# Designing a minibinder against a Comamonadaceae response regulator

The target, a response regulator from Comamonadaceae or possibly one domain of it: MELRVFLVEDMLRMHGLLRDLFNSIGGVVVATVSTEAEAKLWLEDHKGQWDLAVIDLVLDQGAGLEVIRRCKEDPLAGKVAVFSSYASPGVRAHCLALGADAVFDKNEPQEFIAWCADLTARENSGP

The starting binder, 83 residues long: NSYPVNAADREEARRLLRRQRRRMERLRRTGFFSDPIARALERMAATTDAAELRRLMRILPIEIEVAEAELAEAERRRGGGGR

The two are predicted to dock like this:
Amino acid sequence: MELRVFLVEDMLRMHGLLRDLFNSIGGVVVATVSTEAEAKLWLEDHKGQWDLAVIDLVLDQGAGLEVIRRCKEDPLAGKVAVFSSYASPGVRAHCLALGADAVFDKNEPQEFIAWCADLTARENSGP
Amino acid sequence: NSYPVNAADREEARRLLRRQRRRMERLRRTGFFSDPIARALERMAATTDAAELRRLMRILPIEIEVAEAELAEAERRRGGGGR
Repeated sequence: MELRVFLVEDMLRMHGLLRDLFNSIGGVVVATVSTEAEAKLWLEDHKGQWDLAVIDLVLDQGAGLEVIRRCKEDPLAGKVAVFSSYASPGVRAHCLALGADAVFDKNEPQEFIAWCADLTARENSGP
Repeated sequence: NSYPVNAADREEARRLLRRQRRRMERLRRTGFFSDPIARALERMAATTDAAELRRLMRILPIEIEVAEAELAEAERRRGGGGR
């Protein structure tokens, strides 16, 4: 079973790095969008079609906080991870209150990588 | 990829601050004007790096939303007779 990953990230360098990461751990990036508006449209059209959403809070156009809300409106929602260069303690707590499953700092990516690898391993284990 | 802050960058920052003014005034009045908001404003005023300024302009509304959520929670408790 292949983890279907939806990315909300506006940095082009990160698109390639994250795609390579997920390919290496048994996942596939099914879509990448760069704005809050694009994310909302994609989520509306693809309910139940993603297992993990990776959301950057700091976007050129819009804010990732609303994307978290939209992810959790899907009754078949997957996991939601915030992966951002900015996450003060208050922002972290708020993201979790909105329904994010985890919040990671881009400046210390090892926790994110380990979490994703563990998630993929559990999805592949089956009964 | 960054360059020095120019006059157009400063004007865009001023427009953002004008859009957020009522929200920030309410947070000040209620005691919920957070340290992260204050620091973001201080850095926005001080930075000469355009990329940093644009990043701060995206961060400020996020921190305002967090502070507003904390205020809303406190107001909910005040309806029950507490602060």

The site on the target combines two loop segments, around Leu57 to Asp60 and Ser85 to Ser88, with helical residues including Leu65, Arg69, Gly90, Val91 and His94. The binder meets it with its third helix. All structures and outcomes here are computed predictions, untested by experiment.

Each design adds mutations to the baseline, meaning the best design so far, and is compared with it. Mutations always refer to the binder.

## The third helix against the target's loops

The first design combines R58Y and I59A. Binder Arg58 lies along target Val58, Leu59 and Asp60, forming a salt bridge with the aspartate, while binder Ile59 rests on target Tyr86. The design is predicted to bind much more weakly, with no reliable placement. Losing a charge pair and trimming a hydrophobic contact could both contribute.

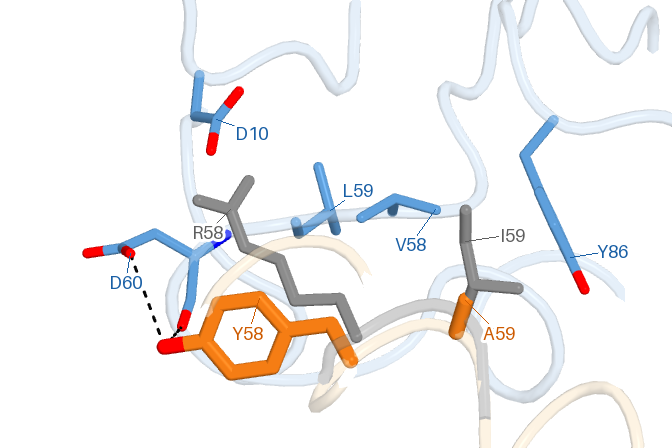
R58Y and I59A near target Val58, Asp60 and Tyr86, with old side chains gray, new ones orange and target residues blue. The close-ups each come from a single predicted structure, whose polar contacts are dashed; the text follows the consensus of the predictions, so the two can differ.

Next come R55K and I62Q. Binder Arg55 hydrogen-bonds to target Ser85, including its backbone, and binder Ile62 sits against target Leu57, Leu65 and Val91. The pair is computed to be strongly unfavorable, and the binding geometry becomes uncertain. Glutamine probably suits this greasy patch poorly, and lysine may not reproduce arginine's hydrogen bonds.

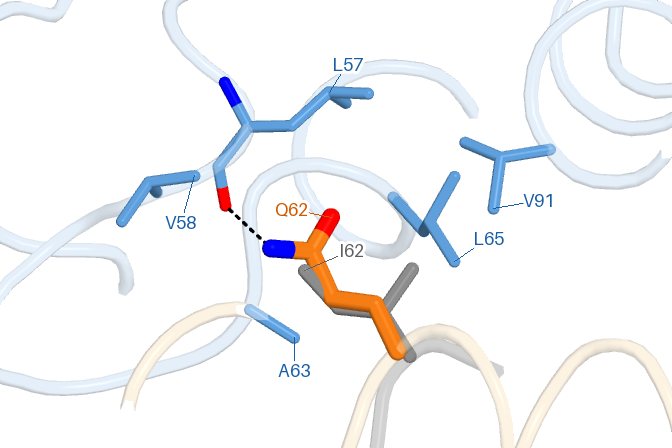
I62Q with target Leu57, Leu65 and Val91.

R55L also replaces the Ser85 partner, while V66H changes a valine that touches target Gly90, Val91 and His94. The modelled interaction gets weaker, and the binder sits differently. Its Leu55 meets target Leu57, Val58 and Tyr86, and its His66 meets target Pro89 and Gly90. The new packing apparently does not repay what is lost.

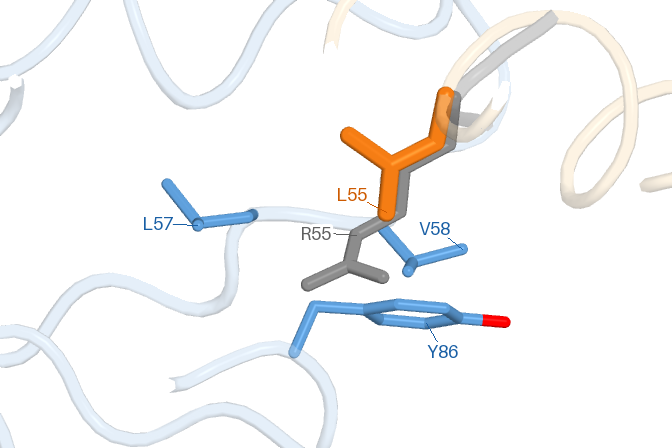
R55L with target Leu57, Val58 and Tyr86, the old binder laid onto the new pose.

I59L and E63Y alter two neighbors of target Tyr86. Binder Ile59 packs against it, as does Glu63, which also hydrogen-bonds to it and to target Ser88. This design is expected to be a far weaker binder, and it has no well-defined position on the target. A bulky ring may be a poor substitute for a carboxylate that accepts hydrogen bonds from nearby hydroxyls.

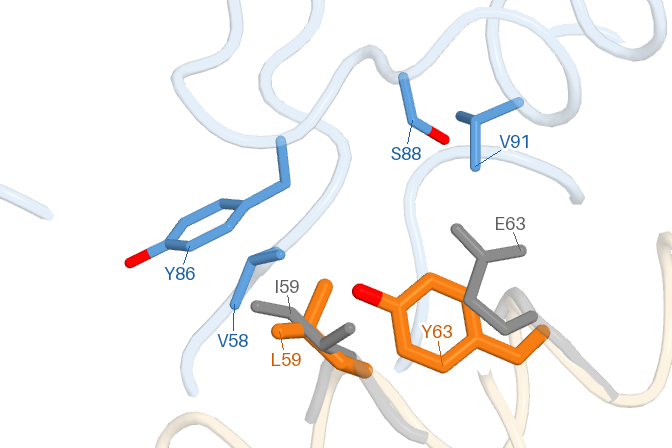
E63Y and I59L around target Tyr86 and Ser88.

R58K keeps the positive charge facing target Asp60, and I59L again rearranges the side chain on target Tyr86. The design is predicted to bind more weakly. Yet binder Lys58 keeps the loop contacts and adds a salt bridge to target Asp10, and binder Leu59 still touches Tyr86. The contacts do not explain the loss, a reminder that an extra salt bridge guarantees nothing.

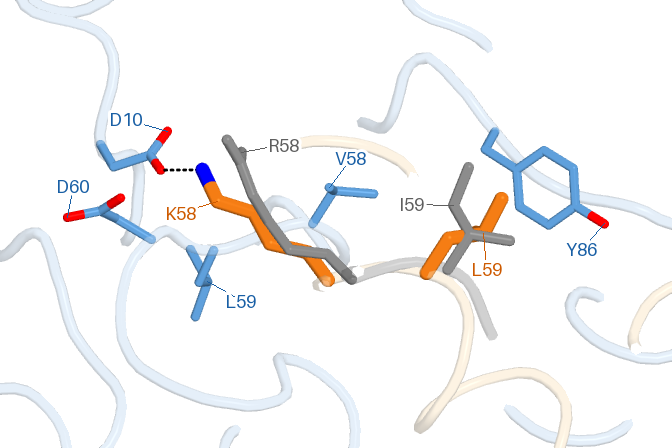
R58K and I59L with target Asp10, Asp60 and Tyr86.

R55F puts a ring in place of the arginine bonded to target Ser85, and I62V shortens the side chain on target Leu57, Leu65 and Val91. The combination is computed to be unfavorable. Binder Phe55 leans on target Tyr86 without the hydrogen bonds, and binder Val62 no longer reaches Leu57. Either loss could matter. The starting sequence is still the baseline.

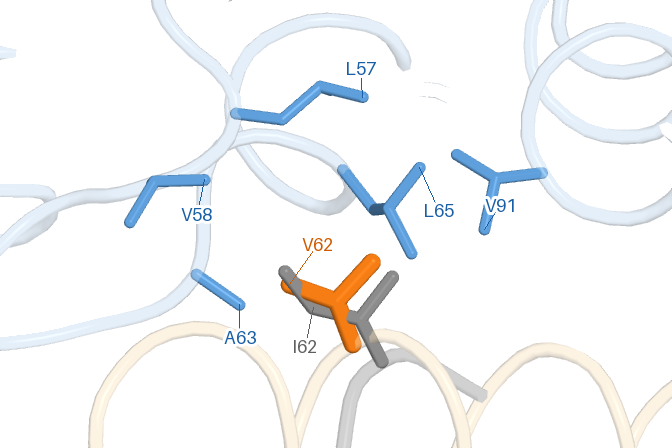
I62V beside target Leu57, Leu65 and Val91.

## Around target His94 and Tyr86

R39Q changes a second-helix residue with no persistent target contact, and V66A shrinks the valine facing target Gly90, Val91 and His94. The design is predicted to bind more tightly and becomes the baseline. Binder Ala66 still touches Val91 and His94, while binder Glu63 gains contact with Val91 and binder Ala69 with His94. A smaller side chain may let the helices settle closer, although a contribution from R39Q cannot be excluded.

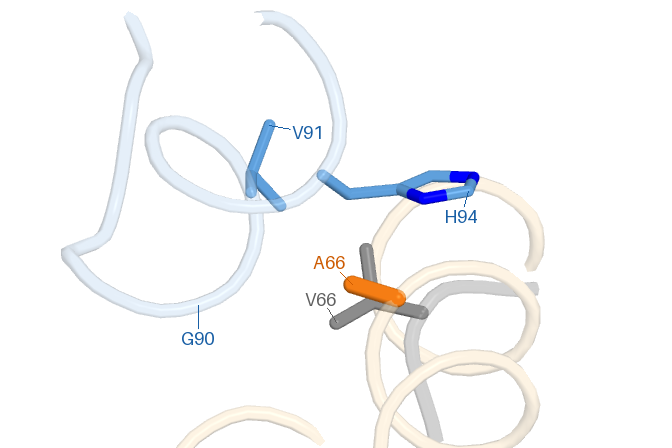
V66A facing target Gly90, Val91 and His94.

P36S replaces a second-helix proline that grazes target Tyr86 and Ser88, and I59V shortens the isoleucine on Tyr86. The modelled interaction gets weaker. Binder Ser36 only brushes Ser88, and Val59 remains on Tyr86. Thinner packing or the loss of proline's rigidity might be responsible, but the contacts say little.

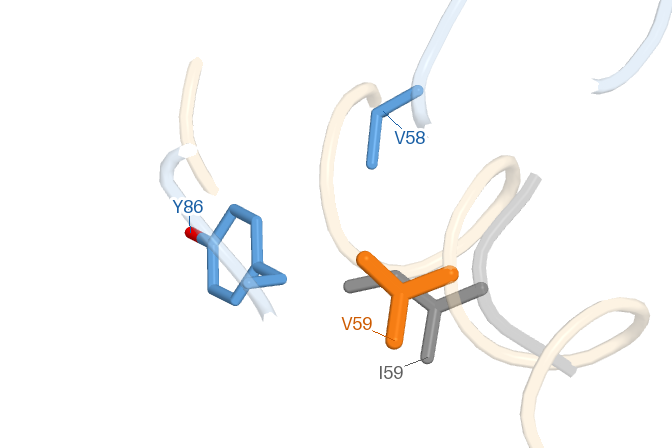
I59V next to target Val58 and Tyr86.

R55D reverses the charge on the partner of target Ser85. E65Q neutralizes binder Glu65, which packs on target Leu65 and His94, hydrogen-bonds to His94 and forms a salt bridge with target Arg69. A much weaker binder is expected. Binder Asp55 makes no lasting contact, and Gln65 keeps only Leu65. Polar links vanish in two places, which probably accounts for the size of the drop.

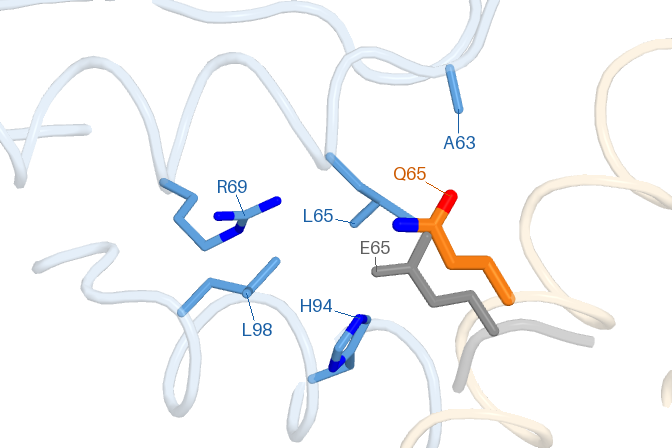
E65Q with target Leu65, Arg69 and His94.

I59F enlarges the residue on target Tyr86, while E70R reverses the charge of a glutamate that skims target Gly90. These mutations are computed to be unfavorable. Binder Phe59 touches target Val58 as well as Tyr86, and Arg70 has no regular partner. The ring may fit less well despite its wider reach, or the charge reversal may carry the cost.

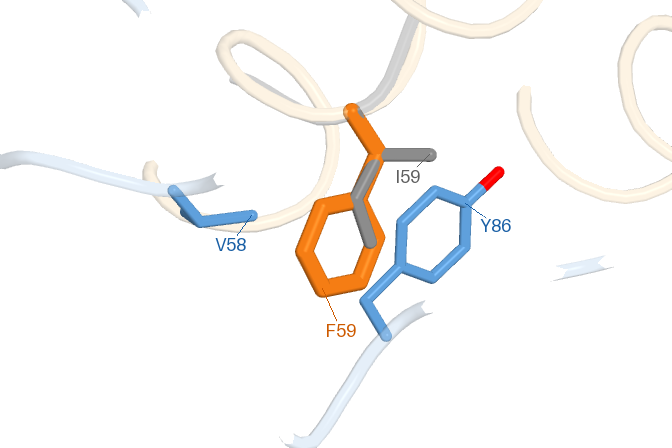
I59F against target Val58 and Tyr86.

E63D shortens the glutamate that bonds to target Tyr86 and Ser88 and touches Val91. A66V restores valine where alanine meets target Val91 and His94. The design is predicted to bind more weakly. Binder Asp63 holds Tyr86 but loses Ser88 and Val91, while Val66 regains target Gly90. Aspartate seems too short to span both hydroxyls, and valine may hold the helices apart.

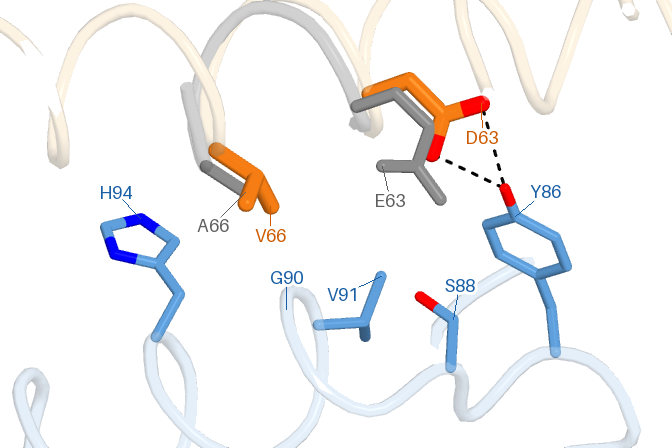
A66V and E63D with target Tyr86, Ser88, Gly90, Val91 and His94.

I59V, on target Tyr86, is now paired with E65Q, at the glutamate linked to target Arg69 and His94. The modelled interaction gets far weaker, leaving no trustworthy arrangement to inspect. Both designs containing E65Q fall sharply, whereas I59V costs less when paired with P36S. That suggests the charge at binder position 65 matters.

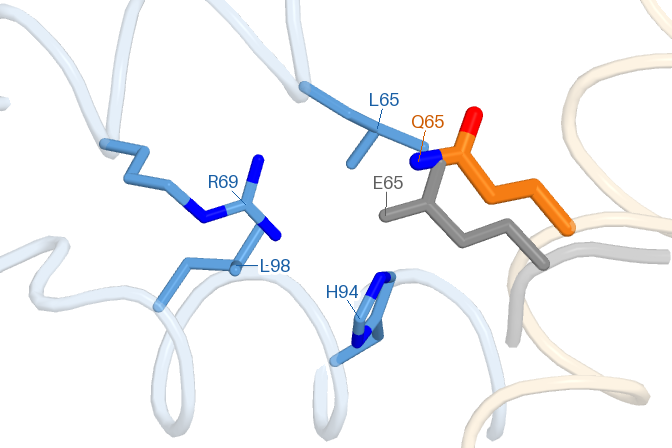
E65Q near target Leu65, Arg69, His94 and Leu98.

## The hydrophobic patch and its polar rim

I62M changes the isoleucine that, in the current baseline, touches target Leu57, Val58, Leu65 and Val91. E75R alters a third-helix residue with no stable target contact. This design is expected to be a stronger binder, and both mutations join the baseline. Binder Met62 keeps Leu57 and Leu65 and trades the two valines for target Tyr86. Its flexible, unbranched chain may fit the patch better. Arg75 finds no steady partner either, but could act indirectly.

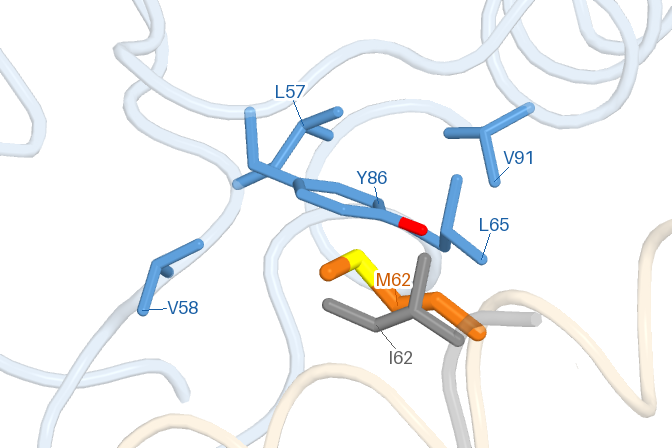
I62M among target Leu57, Val58, Leu65, Tyr86 and Val91.

R58E replaces an arginine that now hydrogen-bonds to the backbone of target Leu59 and Asp60. E65Y replaces the glutamate paired with target Arg69 and His94. The change is computed to be very unfavorable, and the binder shifts position. Its Glu58 contacts target Met11, Ser85 and Lys106, uncomfortably near the like charge of target Asp56, while its Tyr65 lands on target Leu21 and Ile113. The original side chains probably help hold the helix in place.

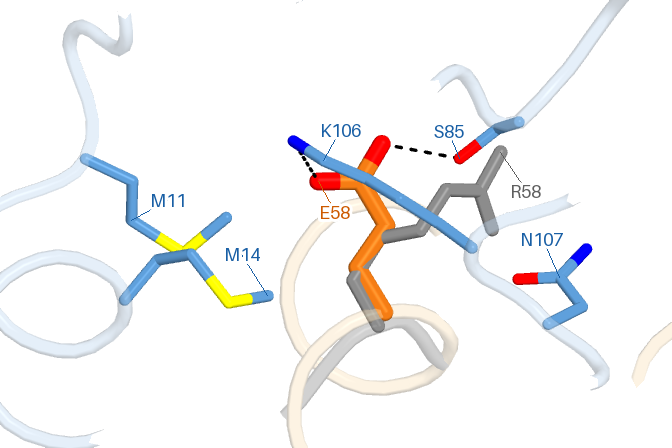
R58E near target Met11, Ser85 and Lys106, the old binder laid onto the new pose.

M62I and A66V restore two starting residues, replacing the methionine on target Leu57, Leu65 and Tyr86 and the alanine now on target Gly90 and Val91. The design is predicted to bind much more weakly. Binder Ile62 swaps Tyr86 for Val91, Val66 adds target His94, and binder Glu63 loses Val91. Because R39Q and E75R are still present, the earlier gains seem to depend largely on Met62, Ala66 or both.

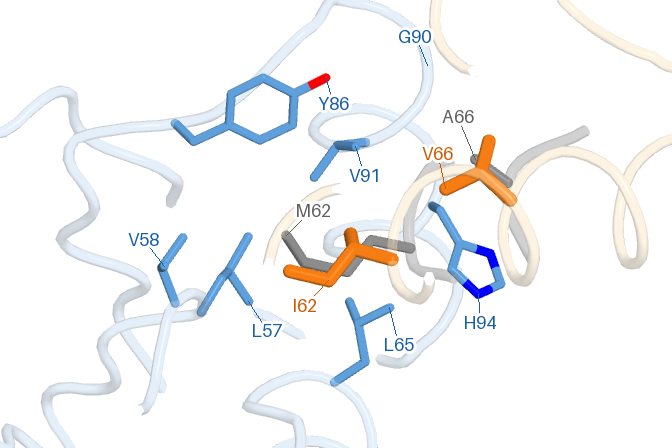
M62I and A66V with target Leu57, Leu65, Tyr86, Gly90, Val91 and His94.

P36D puts a charge where proline lightly touches target Tyr86, and R75E restores glutamate at a position without steady contact. The modelled interaction gets weaker. Binder Asp36 just reaches target Ser88 and Pro89, Glu75 still has no partner, and binder Arg55 loses its hydrogen bond to target Ser85. The effect may be indirect, and it cannot be assigned to either mutation.

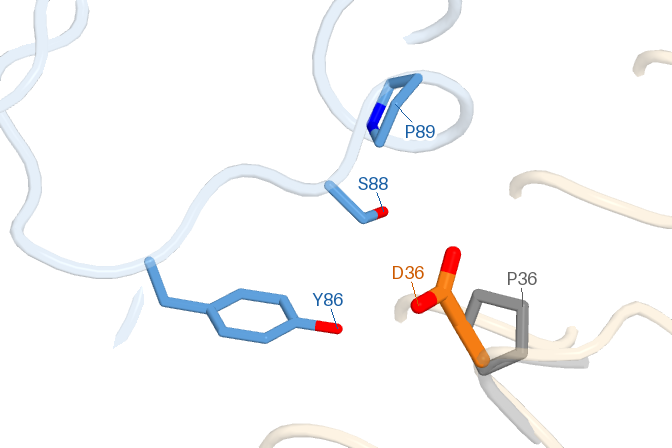
P36D beside target Tyr86, Ser88 and Pro89.

E63Q neutralizes the glutamate bonded to target Tyr86 and Ser88, and A66V enlarges the alanine on target Gly90 and Val91. The result is expected to be a far weaker binder, with no dependable fit to the site. Glutamine has the reach of glutamate but is a poorer hydrogen-bond acceptor, and valine may add crowding.

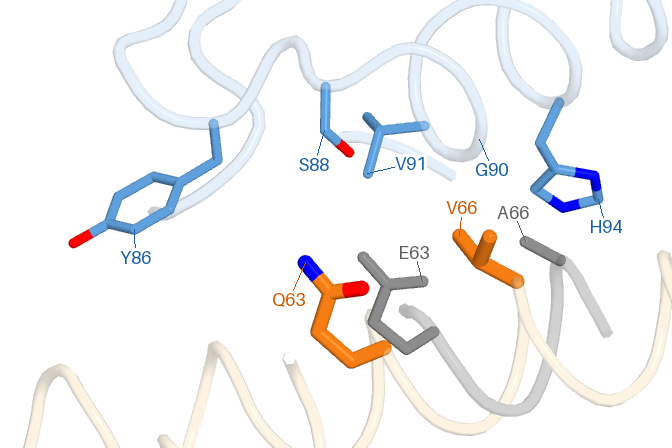
A66V and E63Q with target Tyr86, Ser88, Gly90 and Val91.

Another design makes the same E63Q mutation beside target Tyr86 and Ser88, together with E70Y at the glutamate that skims target Gly90. It is predicted to bind much more weakly, and its placement is again uncertain. A second large loss, this time with Ala66 intact, points toward the carboxylate at binder position 63, although E63Q is never tested alone.

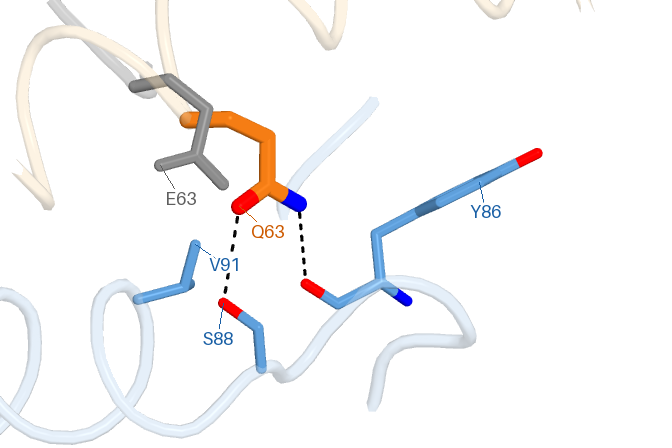
E63Q near target Tyr86, Ser88 and Val91.

## What this target wants from a binder

The best design overall carries R39Q, I62M, V66A and E75R. It is predicted to bind much more tightly than the starting binder, with a confidently modelled interface.

Its sequence: NSYPVNAADREEARRLLRRQRRRMERLRRTGFFSDPIAQALERMAATTDAAELRRLMRILPMEIEAAEAELAEARRRRGGGGR

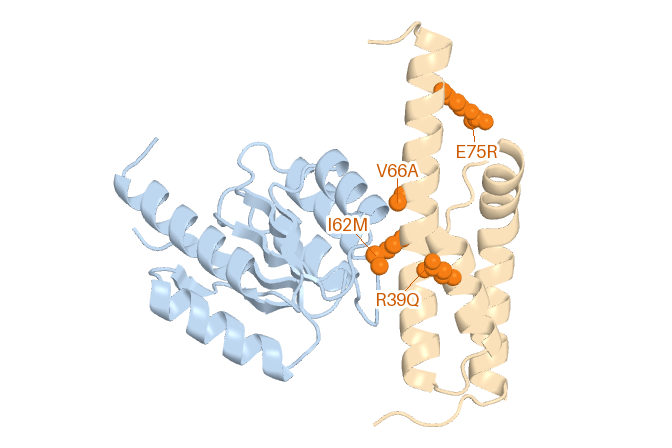
The whole final complex, with the target pale blue, the binder pale orange and side chains that differ from the start as orange spheres.

The predictions favor a helix with a well-fitted hydrophobic center. On the binder, that means isoleucine at 59 against target Tyr86 and a flexible methionine at 62 across target Leu57, Leu65 and Tyr86. Small alanines at 66 and 69 lie against the target helix bearing Gly90, Val91 and His94.

Around that center, they favor four long, charged binder residues. Arg55 bonds to target Ser85, and Arg58 to the backbone of target Leu59 and Asp60. Glu63 spans target Tyr86 and Ser88, while Glu65 engages target Arg69 and His94.

They disfavor designs that shorten, neutralize or reverse those charged residues, put a small or polar side chain at 62, or add bulk at 66. Even conservative replacements of Ile59, and changes to the peripheral Pro36, appear only in designs predicted to be weaker. Since the mutations all come in pairs, these preferences are inferences, best supported where the same pattern recurs with different partners.